The target is a nucleoside phosphorylase domain-containing protein from Hyphomicrobiales.

Target sequence: MITHFRPRFIVMAGICAGVEGKVNYGDVILADPTWDYQSGKRVKDKEVTSFSIAPKQISAPNIVTSRVELLRRDASVWSDIKRGWQSAPQHDLRLVVGPLASGSAVLADGQAVQDIKLQHRNLVGIEMEAYGLYDAAAYAPNPQPNAIAFKSVCDFADPDKKDSWQAYASYTSAQTVRVFFERYMHGLTARSQHS

Starting nanobody, numbered sequentially along its chain: QVQLQESGGGLVQAGDSLRLSCAASGRTLGLLTMGWFRQAPGKEREFVAASFVLDEYADSVKGRFTISRNNAKNTVYLQMNSLKPEDTAVYYCVAMSFYIIGYDLEPSQFNYWGQGTQVTVSS

Folding the sequences together gives this model.
């Protein structure tokens, strides 16, 4: 029996601002759910706080989250990735599955960050692209791809914290994609195979 | 927005080698998929190679072309060995902010395009 069922994926690796106290530098976030923090109505009318539906949220697909959970629990994955980086932070590297807001790159506004936290109290990070990816996949023609956004914490959008961990965060998200691909997707890139 | 600058094209003889470079500048929002398409006169744009976390090649160039990248410089390279006249084309550097698994790579998926560099391989 030859199976030809080939799941399709659109994968993003990148960086984000983390929520301090929930994640630390280099920690990898799988976006679940993601939303556009700028699409909700912040002001309806001056007189009325209307009850509005929260911004549309898109969850990661179950095929992704089930496999990511196996990856998350494998401590050797995270210790190996951290060990591969010269001058990594002292804390252990980990993966977190959690709420990730997408929107404008300007994150120095403390009020904007507070507004985003009100949209989802379990917010773990803020970046610019995950919602767009998940939204495009959700409305793609059949067969729809499975969207995956891995975003690693490079800062906390805090003007008092100037450390730059962009290189490490870019590395940890890319390595997470590599491990995920090697374990669960290796045979799916068939662009050059004929047999 | 990202801007791509190619270099390294030219005229060579069959069997020669050539190396293309492409530097990305502007705001990057994460790890880019970077790669190359080519277009011969009168033909459609054709996938050549792409690099994200893994490298991918068209069958026609596999074993002859090698893609590599320097993430610190946001630069991708295409080493083209054992060139043939059928490799003659305009080579376009391309980029997108995601990677696609389970689909063929097609021109419409790439958000960013270089201006192209001519590679001519004489027999």
């Amino acid at each position: 029996m030859i199976t030809h069922f080939r799941p399709r994926f659109i994968v993003m690796a990148g960086i984000c601002a983390g929520v301090e106290g929930k994640v630390n530098y280099g920690d990898v976030i799988l976006a679940d759910p993601t939303w556009d923090y700028q699409s909700g109505k912040r002001v309806k009318d001056k007189e009325v706080t209307s009850f509005s539906i929260a911004p549309k949220q898109i969850s990661a697909p179950n095929i992704v989250t089930s496999r990511v959970e196996l990856l998350r629990r494998d401590a050797s994955v995270w210790s190996d990735i951290k060990r591969g980086w010269q001058s990594a932070p002292q804390h252990d590297l980990r993966l977190v599955v959690g709420p990730l807001a997408s929107g404008s790159a300007v994150l120095a506004d403390g009020q904007a960050v507070q507004d985003i936290k009100l949209q989802h109290r379990n917010l773990v990070g803020i970046e610019m692209e995950a919602y767009g990816l998940y939204d495009a996949a959700a409305y793609a023609p059949n067969p729809q791809p499975n969207a995956i956004a891995f975003k690693s914490v490079c800062d906390f959008a805090d003007p008092d914290k100037k450390d730059s961990w962009q290189a490490y965060a870019s590395y940890t998200s890319a390595q997470t994609v590599r491990v995920f691909f090697e374990r669960y997707m290796h045979g799916l890139t068939a662009r050059s195979q004929h047999s | 927005q990202v801007q791509l600058q190619e270099s390294g094209g030219g005229l060579v003889q069959a069997g020669d080698s050539l190396r293309l470079s492409c530097a990305a500048s502007g705001r990057t929002l994460g790890l880019l998929t970077m790669g190359w398409f080519r277009q011969a006169p009168g033909k459609e744009r054709e996938f050549v190679a792409a690099s994200f976390v893994l490298d991918e090649y068209a069958d026609s160039v596999k074993g002859r072309f090698t893609i590599s990248r320097n993430n610190a410089k946001n630069t991708v390279y295409l080493q083209m060995n054992s060139l043939k006249p059928e490799d003659t084309a305009v080579y376009y550097c391309v980029a997108m902010s995601f990677y696609i698994i389970g689909y063929d790579l097609e021109p419409s998926q790439f958000n960013y395009w270089g201006q192209g560099t001519q590679v001519t391989v004489s027999s």

All structures and effects on binding described here are computational predictions, with no experimental measurements behind them.

## Design 1: E56Y + G102S

The replacements E56Y + G102S, in CDR2 and CDR3, rank far lower than the starting nanobody and are discarded. Binder E56 forms a salt bridge with target R191, whereas the neutral tyrosine only grazes target T189. Serine loses the glycine's faint contacts with target P7 and R8, and neighboring binder Y103 leaves target P145. Either replacement could account for the decline.

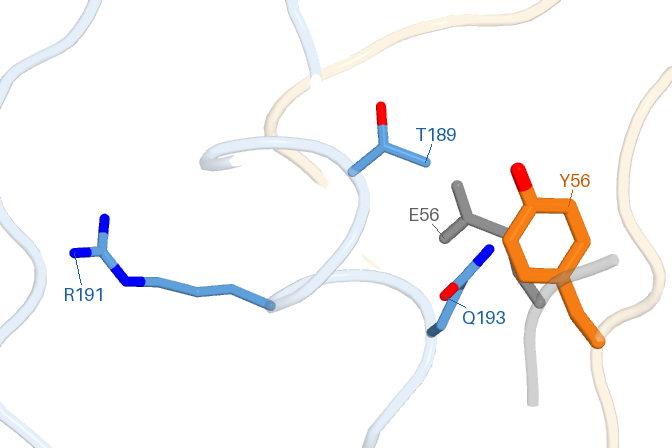
E56Y near target T189, R191 and Q193, with the old side chain in gray, the new one in orange and target residues in blue. In every panel, a dashed line is a polar contact in that particular model; the text counts only contacts that most of the models share.

## Design 2: G102Y + L105Q

Within CDR3, G102Y + L105Q is expected to reduce affinity sharply, so the starting sequence stays. The tyrosine rests against target P7, while binder position 105 has no lasting contact before or after. The nanobody moves, and CDR1 loses both the contacts of L29 with target M128 and E129 and the backbone hydrogen bond from L31 to target A13. A local gain thus seems to come at the expense of a distant loop.

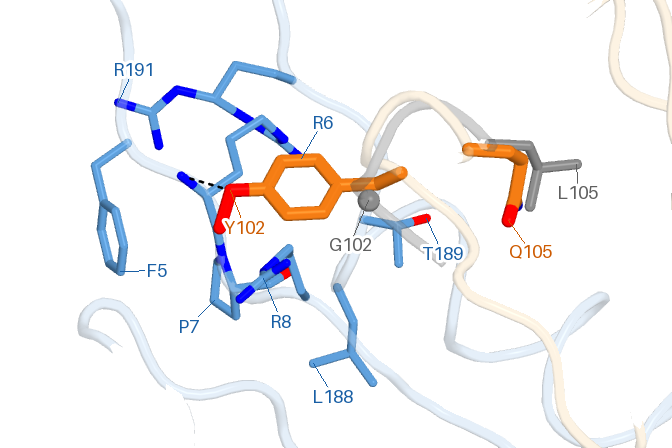
G102Y + L105Q with target F5, R6, P7, R8 and L188.

## Design 3: I101T

The CDR3 replacement I101T leaves the ranking essentially unchanged and is not adopted. Threonine keeps the backbone pairing with target F9 and adds a hydrogen bond to that residue's backbone. It trades isoleucine's packing against target F9, F181 and T189 for L188, while binder Y99 picks up target F181. These gains may offset the lost hydrophobic surface.

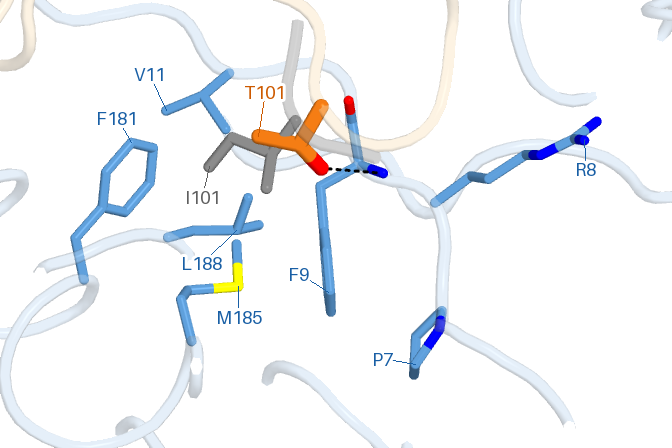
I101T among target F9, V11, F181, M185 and L188.

## Design 4: E56D

Shortening a CDR2 side chain with E56D is expected neither to help nor to hurt, and glutamate is retained. Aspartate keeps the negative charge but loses the salt bridge and packing with target R191. That interaction therefore appears to contribute little, which makes its loss an unlikely explanation for design 1.

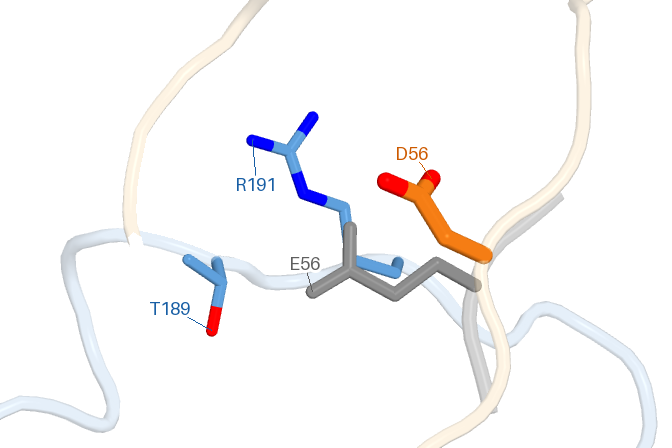
E56D with target T189 and R191.

## Design 5: G102L

With G102L alone, the nanobody ranks far lower than the start, which remains the best design so far. Leucine finds no stable partner where glycine brushes target P7 and R8. Binder L29 also loses target E129, binder Y103 loses target P145, and the salt bridge to target R191 breaks. Glycine may permit a CDR3 backbone shape or a close approach that a side chain obstructs.

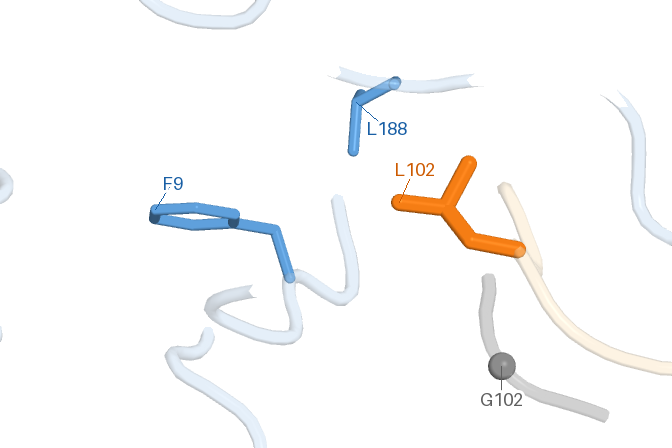
G102L near target F9 and L188, with the old binder superimposed on the new pose.

## Design 6: L54F

In CDR2, L54F is expected to enhance affinity, and this becomes the best design so far. Leucine contacts only target F181, whereas phenylalanine also reaches R178 on the same helix. The broader ring plausibly suits a surface formed by an aromatic residue and a long arginine side chain. The gain comes despite the loss of the salt bridge between binder E56 and target R191, again suggesting that it is dispensable.

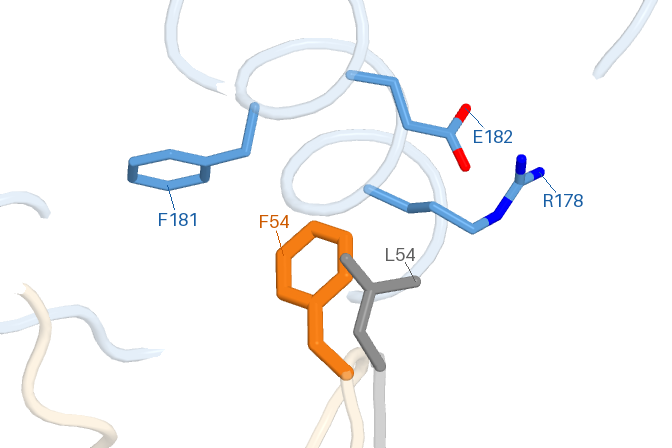
L54F beside target R178, F181 and E182.

## Design 7: Y99M + Y103F

Adding Y99M + Y103F in CDR3 gives a design that ranks higher than L54F alone, and both replacements are carried forward. Methionine preserves the backbone hydrogen bond with target V11. Phenylalanine still lies against target R8 and P145 but, lacking a hydroxyl, gives up the hydrogen bond to the backbone of target P143. Elsewhere, binder F52 gains target V11 and binder F98 gains target M12. Closer hydrophobic packing along this strand may explain the improvement, although neither replacement can be credited separately.

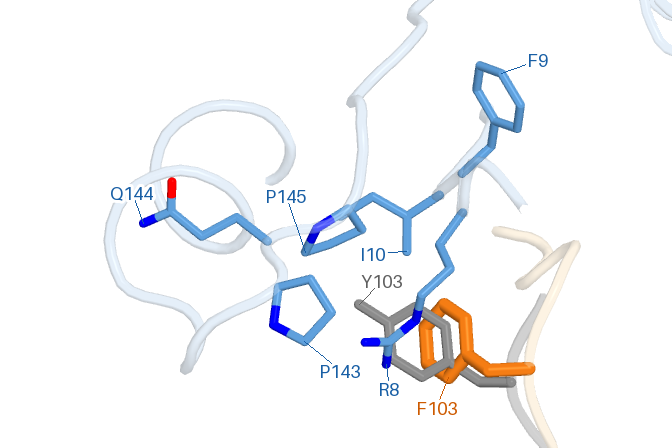
Y103F with target R8, I10, P143 and P145.

## Design 8: S51D

Introducing S51D in CDR2 is expected to hurt, and design 7 stands. Neither serine nor aspartate consistently touches the target, yet the nanobody settles differently. Binder L29 leaves target M128 and E129, and binder L31 exchanges its backbone hydrogen bond with target A13 for packing against A13, G14 and S170. The effect appears indirect, and the contacts do not reveal its cause.

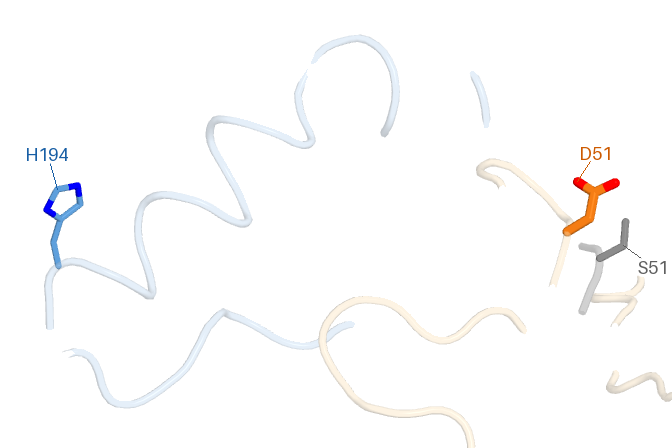
S51D with target H194.

## Design 9: F54L + I101G + G102R

The combination F54L + I101G + G102R ranks far lower than design 7 and is dropped. Beforehand, binder F54 covers target R178, F181 and T189, while binder I101 pairs with the backbone of target F9 and contacts F181 and L188. Afterward, the nanobody cannot be placed reliably, so its contacts are unknown. Reduced hydrophobic bulk and the loss of binder G102 are both plausible causes.

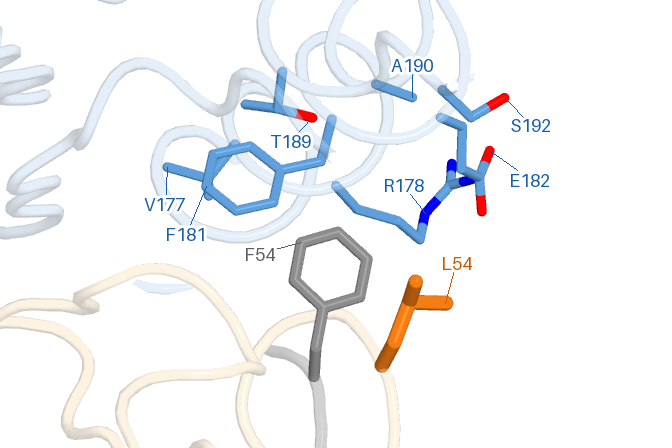
F54L with target R178, F181, E182 and T189.

## Design 10: L31I + I101S + G102A

A large loss of affinity is expected from L31I + I101S + G102A, spanning CDR1 and CDR3, and none of these is kept. Isoleucine retains the backbone bond to target A13 and adds contacts with S170 and A174. Serine stays paired with target F9, adding a hydrogen bond and packing there, but loses F181 and L188. Alanine merely skims target R8. As the nanobody repositions, its L29, F52 and F54 lose target E129, V11 and T189, respectively. Since a similar polar residue is tolerated at position 101 in design 3, suspicion falls on G102A, though it is not isolated here.

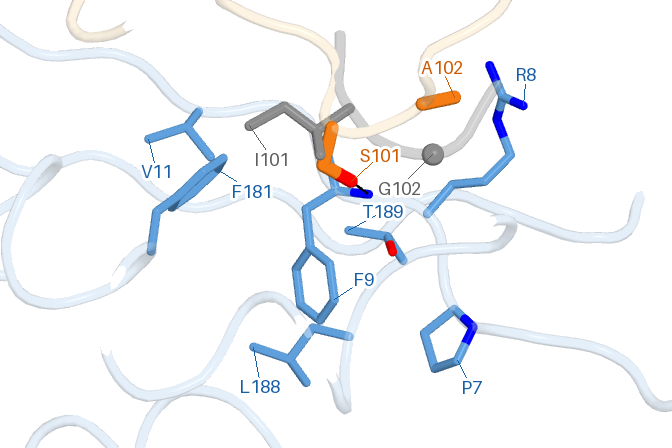
I101S + G102A near target R8, F9, F181 and L188.

## Design 11: V53F + F98V

Pairing replacements in CDR2 and CDR3, V53F + F98V ranks lower than design 7 and is set aside. Binder F53 meets the same target residues as valine does, A174, V177 and R178, so its bulk finds no new partner. Binder V98 keeps target M12 but exchanges L133 for I10. Although CDR3 gains packing with target F9 and V11, binder F52 loses target V11 and A13, and binder F54 loses target R178. The added ring may crowd its CDR2 neighbors, but F98V could also contribute.

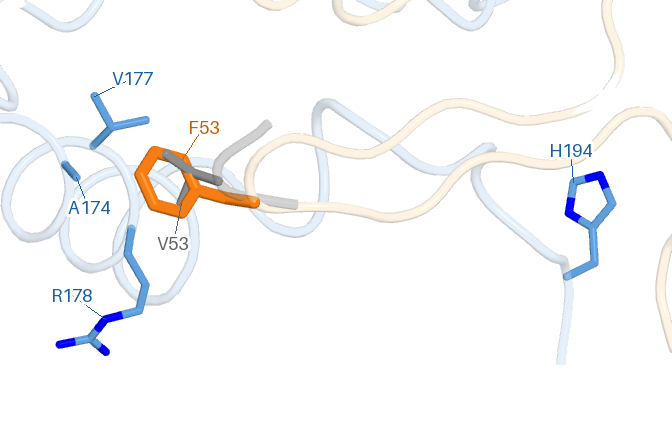
V53F beside target A174, V177 and R178.

## Design 12: G102D

The single replacement G102D is expected to hurt greatly, and glycine stays. Aspartate forms a salt bridge with target R6 in place of glycine's light contacts with P7, R8 and L188, so the contacts alone do not explain the result. Every design that replaces this glycine ranks far lower, whether the new residue is small, bulky or charged. This suggests a requirement of backbone geometry or space.

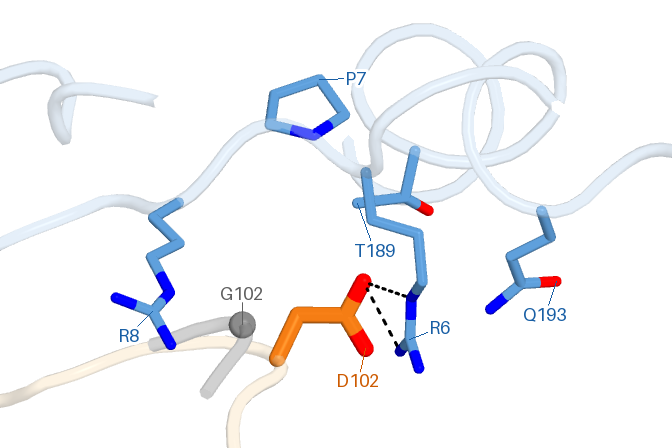
G102D with target R6, P7 and R8.

## Design 13: F54M

Relative to design 7, F54M is expected to reduce affinity, and it is not retained. Methionine maintains none of the ring's contacts with target R178, F181 and T189. Hydrophobicity alone seems insufficient at this CDR2 position, since both leucine and methionine fare worse than the flat, rigid phenylalanine.

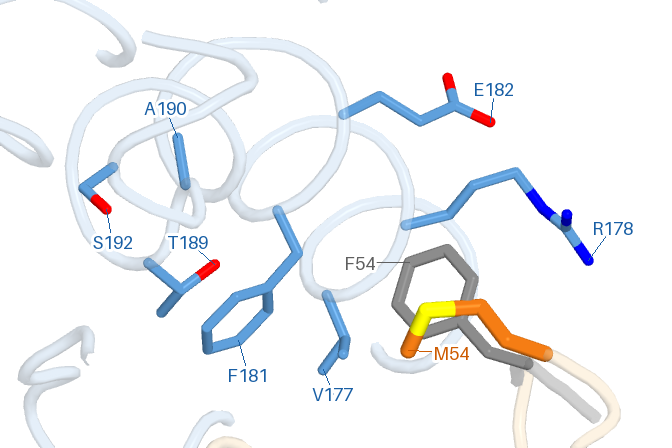
F54M near target R178, F181, E182 and T189.

## Design 14: S97R + F98V

The CDR3 pair S97R + F98V ranks about level with design 7, which remains the best design so far. Serine lightly touches target M12 and E129. Arginine lies against both, forms a salt bridge with E129 and hydrogen-bonds to the backbone of target A13, though it also approaches the positive charge of target K151. As in design 11, binder V98 trades target L133 for I10, and binder F52 loses target V11 and A13. A benefit from arginine may be canceling a cost from valine.

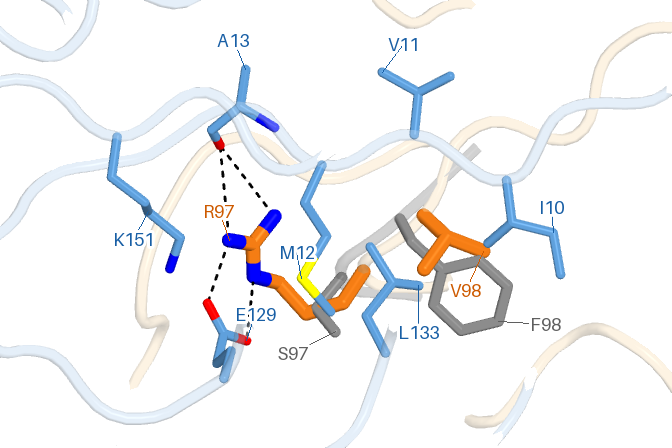
S97R + F98V among target M12, A13, E129, L133 and K151.

## Design 15: F54K

With F54K, the nanobody ranks lower than design 7, so phenylalanine is kept. Lysine still reaches target F181 but loses R178 and T189. The binding arrangement changes, with binder L31 and I101 gaining contacts while L29 and F52 lose some. A positive charge near target R178 may be unwelcome, but the absence of a ring is the simpler explanation because it also covers leucine and methionine.

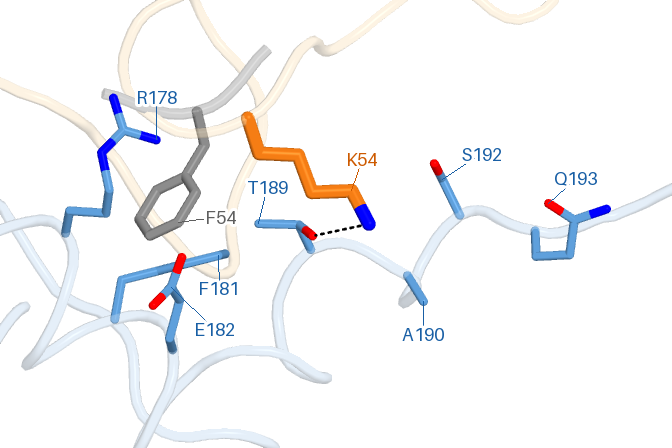
F54K with target R178, F181, E182 and T189.

## Design 16: L29I + S97R + I100Y

Across CDR1 and CDR3, L29I + S97R + I100Y is expected to enhance affinity over design 7 and is adopted. Binder R97 repeats its interactions with target M12, A13 and E129, still near K151, this time with binder F98 intact. Binder Y100 rests against target I10, where isoleucine only brushes F9 and I10. Binder I29 gives up leucine's backbone bond to target I15 and its contacts with M128 and E129.

The nanobody also moves: its L31 exchanges the backbone bond to target A13 for packing against A13, G14 and S170, while its F52 and V53 lose target V11 and V177, respectively. The CDR3 gains plausibly outweigh these losses, although no replacement is tested alone.

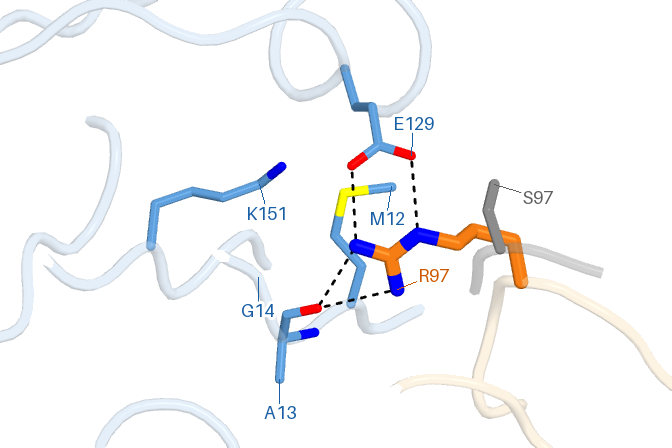
S97R among target M12, A13, G14, E129 and K151.

## What the target favors

Design 16 is the best overall. It carries L29I + L54F + S97R + Y99M + I100Y + Y103F, ranks far higher than the start and has a confidently predicted interface.

Final sequence: QVQLQESGGGLVQAGDSLRLSCAASGRTIGLLTMGWFRQAPGKEREFVAASFVFDEYADSVKGRFTISRNNAKNTVYLQMNSLKPEDTAVYYCVAMRFMYIGFDLEPSQFNYWGQGTQVTVSS

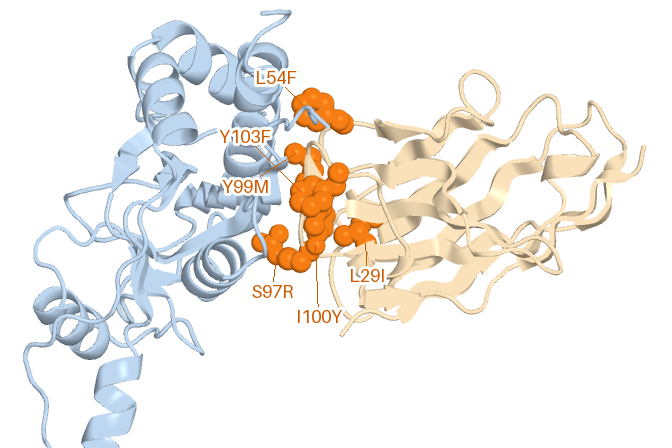
The whole final complex, with the target in pale blue, the binder in pale orange and side chains that differ from the start as orange spheres.

The predictions favor a CDR3 that runs along the target strand, with binder positions 99 and 101 pairing with the backbones of target V11 and F9. Largely hydrophobic side chains surround this pairing: binder F98 meets target I10, M12 and L133, binder M99 and I101 meet target F181, binder Y100 meets target I10, and binder F103 meets target R8, I10 and P145. Threonine is tolerated at position 101. Arginine at binder position 97 complements target E129, although its benefit is inferred only from combinations.

Against the target helix, the clearest preference is for phenylalanine at binder position 54, spanning target R178, F181 and E182. Hydrophobic binder residues L31, F52 and V53 extend this surface over target A13, S170 and A174. The salt bridge to target R191 and the contacts of binder position 29 appear expendable.

The predictions disfavor leucine, methionine or lysine at binder position 54, aspartate at 51, and the pair V53F + F98V. Above all, they favor keeping glycine at position 102, even though it scarcely contacts the target.